# A nanobody against the helical face of a Rap1a domain protein

A surface that mixes aromatic rings with acidic side chains poses a double problem. A binder has to cover the rings with nonpolar atoms while offering polar partners to any carboxylates it shields from water. Here that surface lies on the helices of a Rap1a immunity protein domain-containing protein, and the binder is a nanobody (VHH). None of these binders has been made or tested; all structures and outcomes are computed.

Target: MRAGIANEILRAACAATVALPLVSEAALAERADISNHAMLGKMDPDERYPFIAGIIEGIAYHRYKAGGKDSQAMNCVYDWFYDDAKAVDQIYESFAEFPDYPPASVIDALVSRKCGKQ

Starting nanobody: QVQLVETGGGLVQAGGSLRLSCAASGNTFDDIKIGWYRQAPGKQRELVAAIYAFGFERYADSVQGRFTISRDNAKNAVYLQMNSLTPEDTAVYFCNAINIRARRLGDRGSYWGQGTQVTVSS

Backbone model:
């Protein structure tokens, strides 16, 4: 489980950088201010769920568009996040395991595990 | 604390129509998802229709084209128009809302009504 999530995060983060000079990977490593630990630490606790839900909505819409308006791909994300009682807890657990990764990368990796890759 | 109250259920003959209403009491208008679910005897609760953030509407395959979900923000109400009803639509229908301002870890701010019975006679 932990290794699979780390692999998804690394592929999501590295897919664009594999085709680029090494400077791009160093630039990504220097973006600590976008880590989930840093971003969530700046938020009031009651702002965290809306922030996470916004990321989820963006991922769901992207899957819809990228799949040629494929509502099934979007609906899988909605079914997991809104109707699975454990989804929010799983997201927070993954943030704790991967504190230096951006929130969107961690959430996208979880969505990929639950709903398949896009 | 938000309370959801469903109305509009009842007995209807196959082919008929009903309009369900869900009214929120209290002061929340920050719901990011509002939906209708149904539960027939001996079955698990299933999604019928939902409105997600940014206005996306979803319908179960079995009701697509027959049911329409809508929202009236001025009345703080959500509706389910049900047309061309069949006996397979017989269930208790529940309104559900998810409030954007969850208050604790694991609390998604999910609110459920008590349900309204819909019975479609053959």
């Amino acid at each position: 489980m932990r290794a699979g999530i780390a692999n998804e995060i690394l592929r999501a983060a590295c897919a664009a950088t594999v085709a680029l000079p090494l400077v791009s990977e160093a630039a990504l490593a220097e973006r600590a201010d976008i880590s989930n630990h840093a971003m969530l630490g700046k938020m009031d606790p009651d702002e965290r769920y809306p922030f996470i839900a916004g990321i989820i909505e963006g991922i769901a819409y992207h899957r819809y568009k990228a799949g040629g308006k494929d509502s099934q791909a979007m609906n899988c994300v909605y079914d997991w996040f809104y109707d699975d009682a454990k989804a929010v807890d799983q997201i927070y657990e993954s943030f704790a395991e991967f504190p230096d990764y951006p929130p969107a990368s961690v959430i996208d990796a979880l969505v990929s595990r639950k709903c398949g890759k896009q | 604390q938000v309370q959801l109250v469903e109305t509009g259920g009842g007995l209807v003959q196959a082919g008929g129509s009903l309009r369900l209403s869900c009214a929120a009491s209290g002061n929340t208008f920050d719901d990011i998802k509002i939906g209708w679910y149904r539960q027939a005897p001996g079955k698990q609760r299933e999604l019928v229709a939902a409105i997600y953030a940014f206005g996306f509407e979803r319908y179960a395959d079995s009701v697509q084209g027959r049911f329409t979900i809508s929202r009236d923000n001025a009345k703080n109400a959500v509706y389910l128009q049900m047309n061309s009803l069949t006996p397979e639509d017989t269930a208790v229908y529940f309104c559900n809302a998810i409030n954007i301002r969850a208050r604790r870890l694991g609390d998604r701010g999910s609110y459920w009504g008590q349900g309204t019975q819909v019975t479609v006679s053959s």

Numbering is sequential along each chain and follows no antibody scheme. Each design makes two replacements in the template, meaning the best nanobody so far.

## CDR2 and the CDR3 loop

Problem: Does Y52F/A102K tend to improve or spoil predicted binding?

Solution: It spoils it badly. In the template, Tyr52 of CDR2 rests against target Tyr78 and Tyr82, and Ala102 of CDR3 against target Tyr49. Phenylalanine keeps the ring but drops the hydroxyl, while lysine puts a long, charged chain where a methyl group sat. Either could be responsible, and the design has no reliable modelled pose from which to read new contacts.

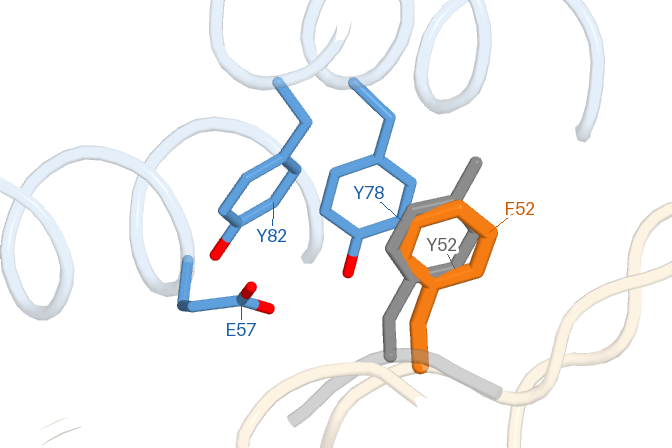
Y52F beside target Glu57, Tyr78 and Tyr82, with the old side chain gray, the new one orange and target residues blue. Only one of the repeated predictions is pictured each time, with dashes for its possible hydrogen bonds; the text counts only contacts that most of the models share.

Problem: If we introduce R58K/L105S, should we expect the binder to improve?

Solution: No, expect a steep decline. The template's Arg58, in CDR2, lies against target Asn75 and forms a salt bridge with target Asp79, while its Leu105, in CDR3, touches target Tyr92. Lysine keeps the charge with less reach, and serine gives up nonpolar surface. Both contacts may suffer, though the design cannot be placed with confidence.

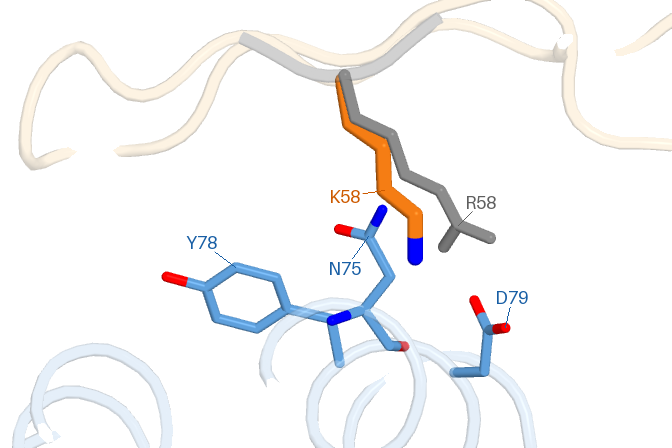
R58K laid onto the template's pose, with target Asn75, Tyr78 and Asp79.

Problem: Should the Y52R/I98F design bind worse than the template?

Solution: Yes, it is predicted to bind far worse. Arginine puts a flexible cation in place of the ring that meets target Tyr78 and Tyr82. In CDR3, Ile98 fits against target Tyr49 and Tyr82, where phenylalanine may be too bulky. No dependable pose emerges to check either idea.

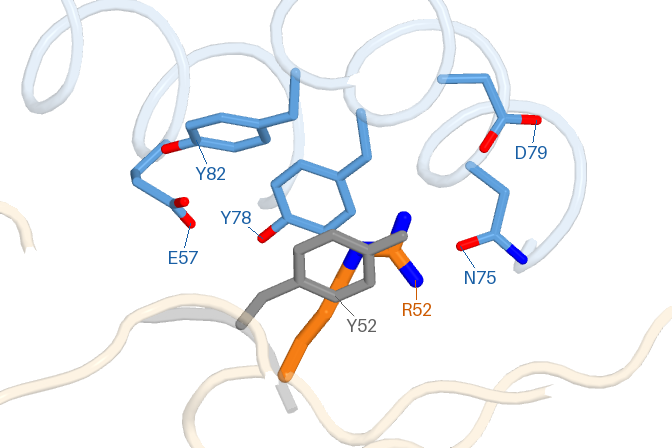
Y52R among target Glu57, Asn75, Tyr78, Asp79 and Tyr82.

Problem: Would R104G/R108P leave the nanobody binding any differently?

Solution: Yes, more strongly by prediction, and this design becomes the template. Both replacements lie in CDR3. Position 104 has no lasting target contact before or after. The binder's Arg108 lies against target Tyr49 and Val88 and hydrogen-bonds to the target backbone at Tyr82 and Asp84, whereas proline only grazes that Tyr49.

These contacts do not explain the gain. Proline restricts a backbone and glycine frees it, so together they may favor a better loop shape, but neither can be credited alone.

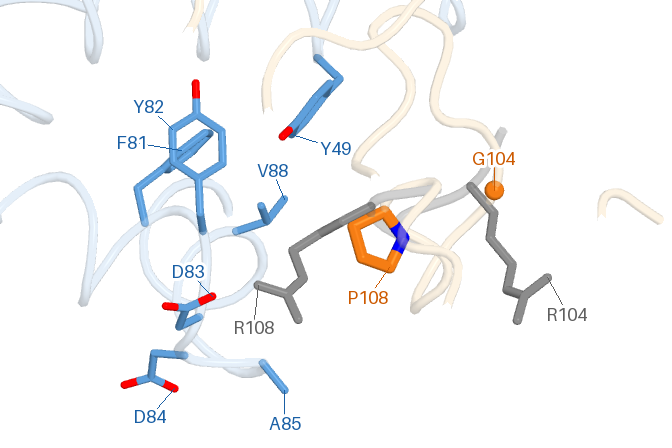
R108P and R104G, with target residues including Tyr49, Tyr82, Asp84 and Val88.

## Around the target's Tyr82

Problem: Describe the change in predicted affinity resulting from K33R/R58K.

Solution: It falls sharply against the new template. Lys33 of CDR1 leans on target Tyr82 and pairs with target Asp83, much as the binder's Arg58 pairs with target Asp79. The swap preserves both charges yet yields no trustworthy pose, suggesting that side-chain shape matters at one or both salt bridges.

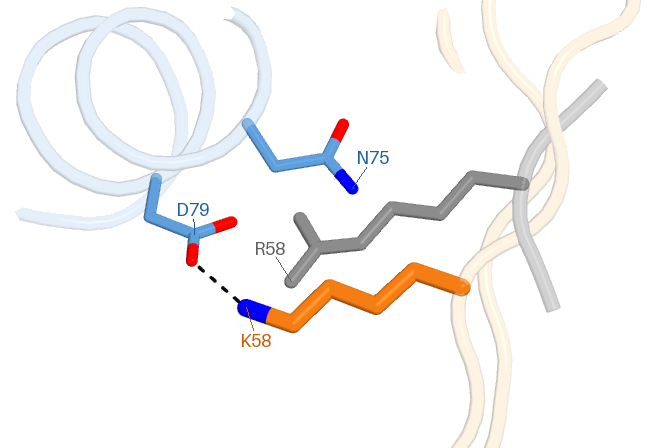
R58K near target Asn75 and Asp79.

Problem: Is I98F/A102I likely to improve binding or spoil it?

Solution: It is predicted to spoil it severely. The template's Ile98 touches target Tyr49 and Tyr82, and its Ala102 meets the same Tyr49. Both replacements stay hydrophobic but grow, so crowding around these rings is plausible. The modelled complex is too uncertain to confirm it.

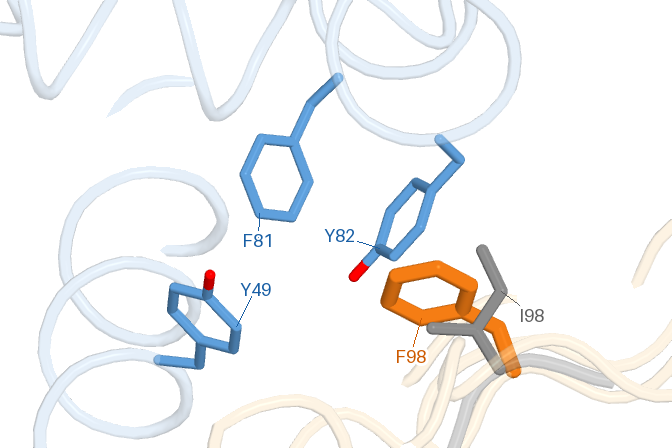
I98F with target Tyr49, Phe81 and Tyr82.

Problem: Should we expect an improvement from K33R/Y52L?

Solution: No, expect much weaker binding. Arginine reshapes the cation that serves target Tyr82 and Asp83, and leucine removes the flat ring beside target Tyr78 and Tyr82. No convincing pose results, perhaps because both replacements disturb the packing around the same tyrosine.

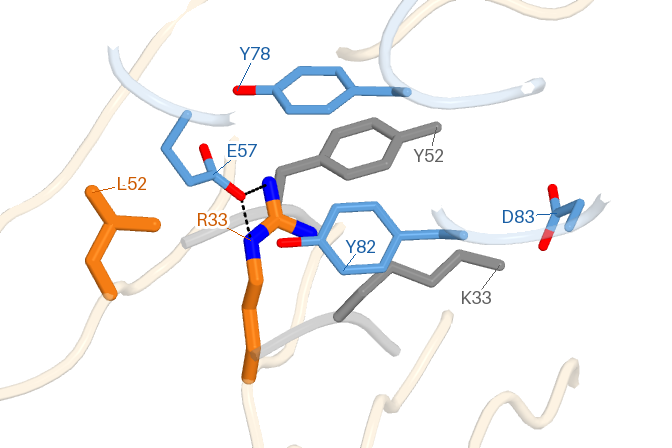
K33R and Y52L with target Glu57, Tyr78, Tyr82 and Asp83.

Problem: Is I98T/R101E expected to bind worse than the template?

Solution: Yes, far worse. Threonine offers target Tyr49 and Tyr82 a smaller, more polar partner than isoleucine. Arg101 of CDR3 only brushes target Pro50, but glutamate reverses its charge near an acidic surface. Poorer packing or repulsion could explain the loss, although the new contacts remain unresolved.

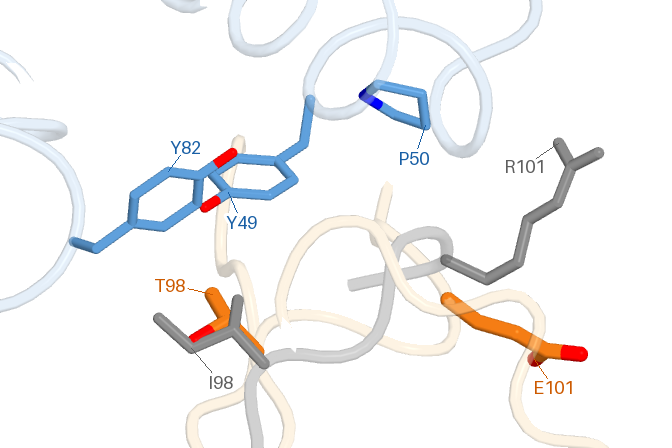
I98T and R101E beside target Tyr49, Pro50 and Tyr82.

Problem: Would Y52V/R101S make any difference to binding?

Solution: Yes, predicted binding is much weaker. Valine is probably too short to match the binder's Tyr52 against target Tyr78 and Tyr82, and serine removes the positive charge near target Pro50. The design finds no well-defined pose. Every design that replaces Tyr52 fares poorly, though each also carries another replacement.

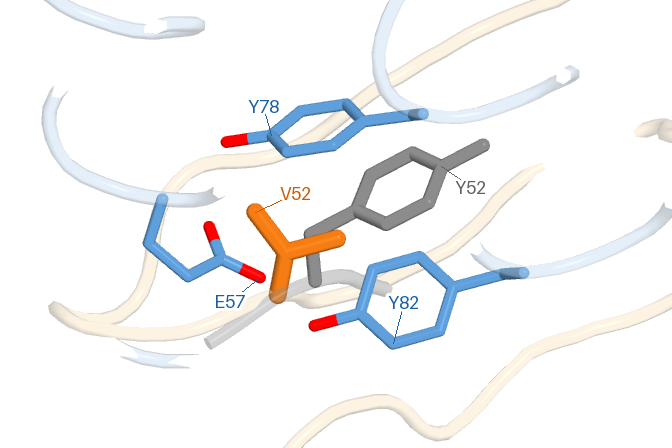
Y52V with target Glu57, Tyr78 and Tyr82.

## The target's Glu57, Met74 and Asp79

Problem: How does predicted affinity change with R58S/I100R?

Solution: It drops steeply. Serine cannot reproduce the salt bridge from the binder's Arg58 to target Asp79, and offers less surface to target Asn75. Ile100 of CDR3 covers target Pro50, a nonpolar ring that probably suits arginine less well. Where the altered nanobody would sit is uncertain.

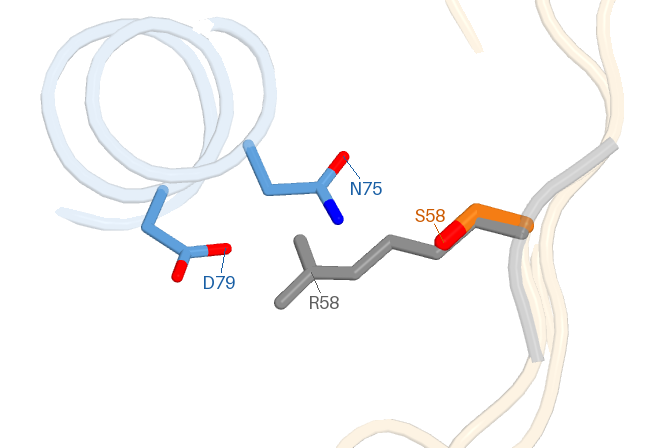
R58S laid onto the template's pose, near target Asn75 and Asp79.

Problem: Does F54K/I100M tend to help or harm modelled binding?

Solution: It harms it greatly. In the template, Phe54 of CDR2 lies against target Glu57. Lysine might seem a natural partner for that acid, but it sacrifices a broad packing surface. Methionine, meanwhile, trades the branched chain on target Pro50 for a more flexible one. Either could be costly, and no credible pose emerges.

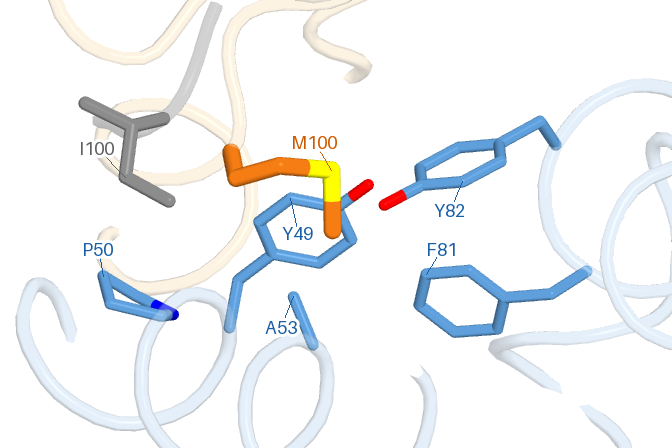
I100M laid onto the template's pose, with target Tyr49, Pro50, Ala53, Phe81 and Tyr82.

Problem: With I32L/F56I, should we expect a better binder?

Solution: No, expect a decline. Ile32 of CDR1 touches target Tyr82, whereas leucine holds no steady contact. At CDR2 position 56, isoleucine keeps phenylalanine's contact with target Met74 and adds target Tyr61.

Elsewhere, the binder gains hydrogen bonds from its Ala53 backbone to target Glu57 and from its Arg103 to the backbone of target Tyr82, and its Ile100 reaches target Tyr49. However, its Lys33 loses the salt bridge to target Asp83. The CDR1 losses seem to outweigh the additions.

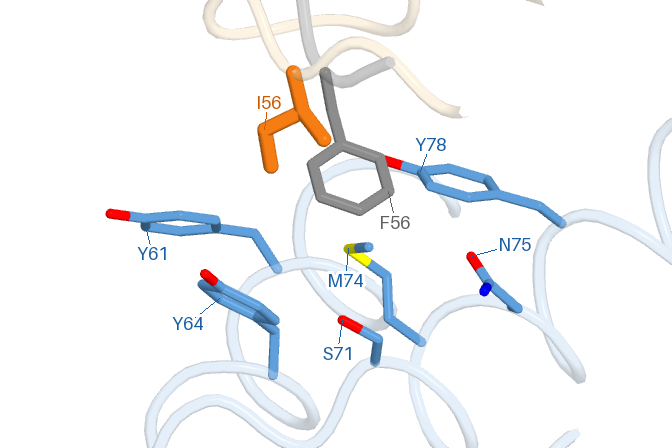
F56I among target residues including Tyr61, Met74 and Tyr78.

Problem: Should F54N/R58K bind less well than the template?

Solution: Yes, far less well by prediction. Asparagine puts a small polar group in place of the ring on target Glu57, and lysine shortens the side chain that reaches target Asp79. The pose is unreliable. R58K has now accompanied large losses with three different partners, which casts suspicion on it without isolating it.

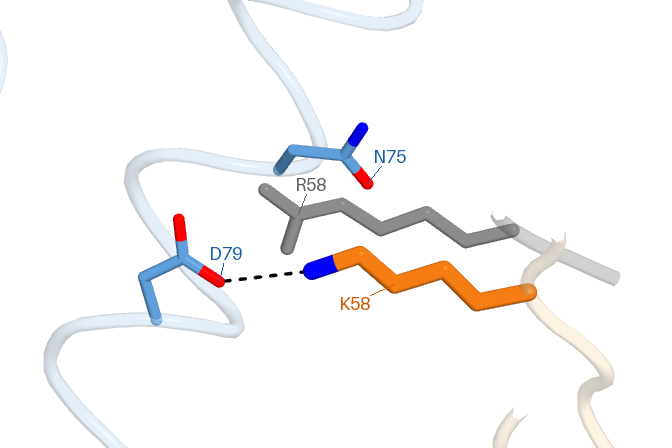
R58K beside target Asn75 and Asp79.

## From CDR2 across to CDR3

Problem: Would A53H/P108A bind any differently from the template?

Solution: Yes, it is expected to bind much more weakly. Ala53 of CDR2 sits against target Glu57, where histidine may not fit. The binder's Pro108 only skims target Tyr49, so any cost of alanine there might come from loosening CDR3. No settled pose is available to test either reading.

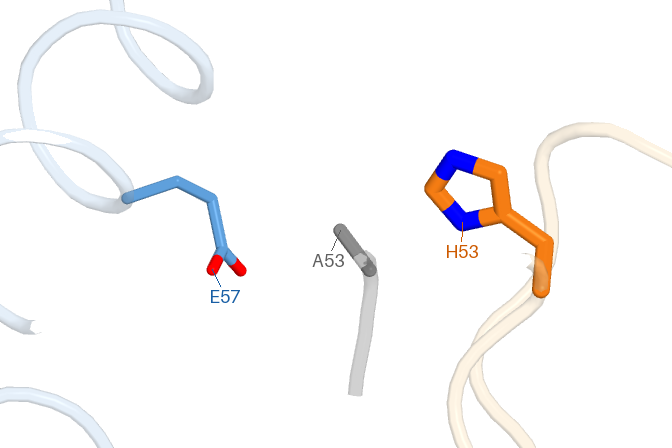
A53H laid onto the template's pose, next to target Glu57.

Problem: What happens to predicted affinity with R58L/R101K?

Solution: It falls, and the nanobody adopts a different pose. Leucine at position 58 gives up target Asn75 and the salt bridge to target Asp79, meeting target Tyr61 instead. Lysine at position 101 brushes target Pro50 as arginine does. The lost charge pair is a plausible cause, though the shifted pose complicates the comparison.

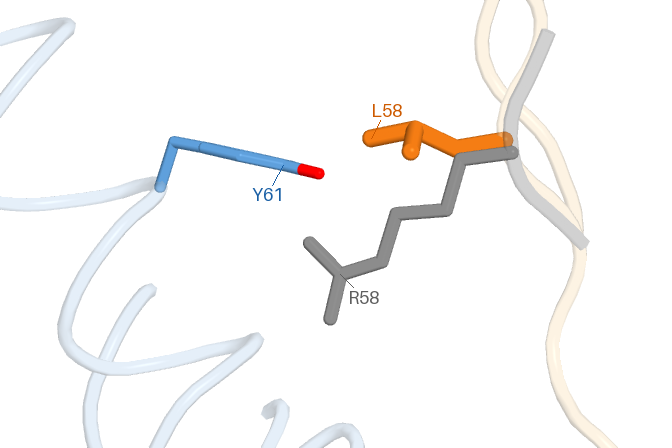
R58L near target Tyr61, with the old binder laid onto the new pose.

Problem: Does R103G/D107Y tend to improve or spoil predicted binding?

Solution: It improves it greatly, and both CDR3 replacements are kept. The template's Asp107 has no steady partner, whereas tyrosine lies against target Val88, Asp89 and Tyr92 and hydrogen-bonds to that aspartate. A ring with a hydroxyl suits this mixed patch, and removing a negative charge may ease repulsion. Glycine at position 103 gives up arginine's contact with target Asp46.

Nearby, the binder's Arg101 gains a salt bridge to target Glu47 and settles onto target Pro50, while its Ile100 takes over target Tyr49 from its Ile98. The new tyrosine is the most visible explanation, but glycine may help the loop adjust, so the credit belongs to the pair.

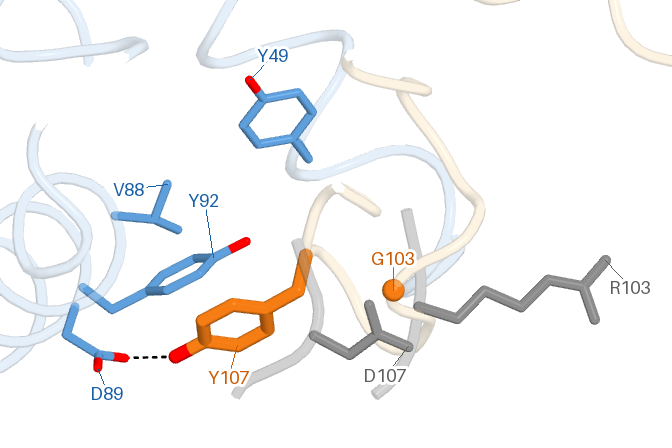
D107Y and R103G with target Tyr49, Val88, Asp89 and Tyr92, the old binder laid onto the new pose.

## The whole interface

The best design carries R103G/R104G/D107Y/R108P. It is predicted to bind far better than the starting nanobody, and its interface is modelled with confidence.

Final nanobody: QVQLVETGGGLVQAGGSLRLSCAASGNTFDDIKIGWYRQAPGKQRELVAAIYAFGFERYADSVQGRFTISRDNAKNAVYLQMNSLTPEDTAVYFCNAINIRAGGLGYPGSYWGQGTQVTVSS

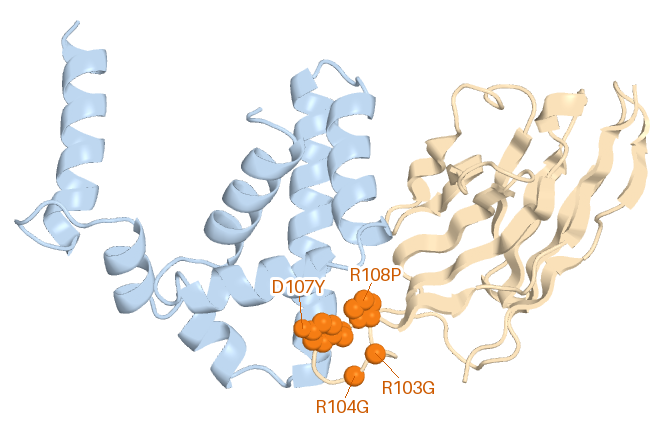
The final complex, with the target pale blue, the binder pale orange and side chains that differ from the start as orange spheres.

The predictions favor a binder that surrounds target Tyr82 with branched hydrophobic residues at positions 32 and 98, tyrosine at 52 and the long chain of Lys33. They also favor partners for the acids: binder Lys33 and framework Tyr37 for target Asp83, binder Arg58 for target Asp79, and binder Arg101 for target Glu47. In CDR2, small Ala53 and aromatic Phe54 and Phe56 cover target Glu57 and Met74.

In CDR3, the favored arrangement sets Ile100 against target Tyr49 and Pro50, and a tyrosine at position 107 against target Val88, Asp89 and Tyr92. Glycines at 103 and 104 and proline at 108 accompany a loop whose backbone, at Leu105 and Gly106, hydrogen-bonds to target Pro45, Asp46 and Tyr92.

Because the replacements come in pairs, warnings about single positions remain inferences. Within that limit, the predictions argue against enlarging binder positions 53 or 98, replacing the aromatic residues of CDR2, removing the cations that face target Asp79 and Asp83, or treating lysine and arginine as interchangeable at those salt bridges.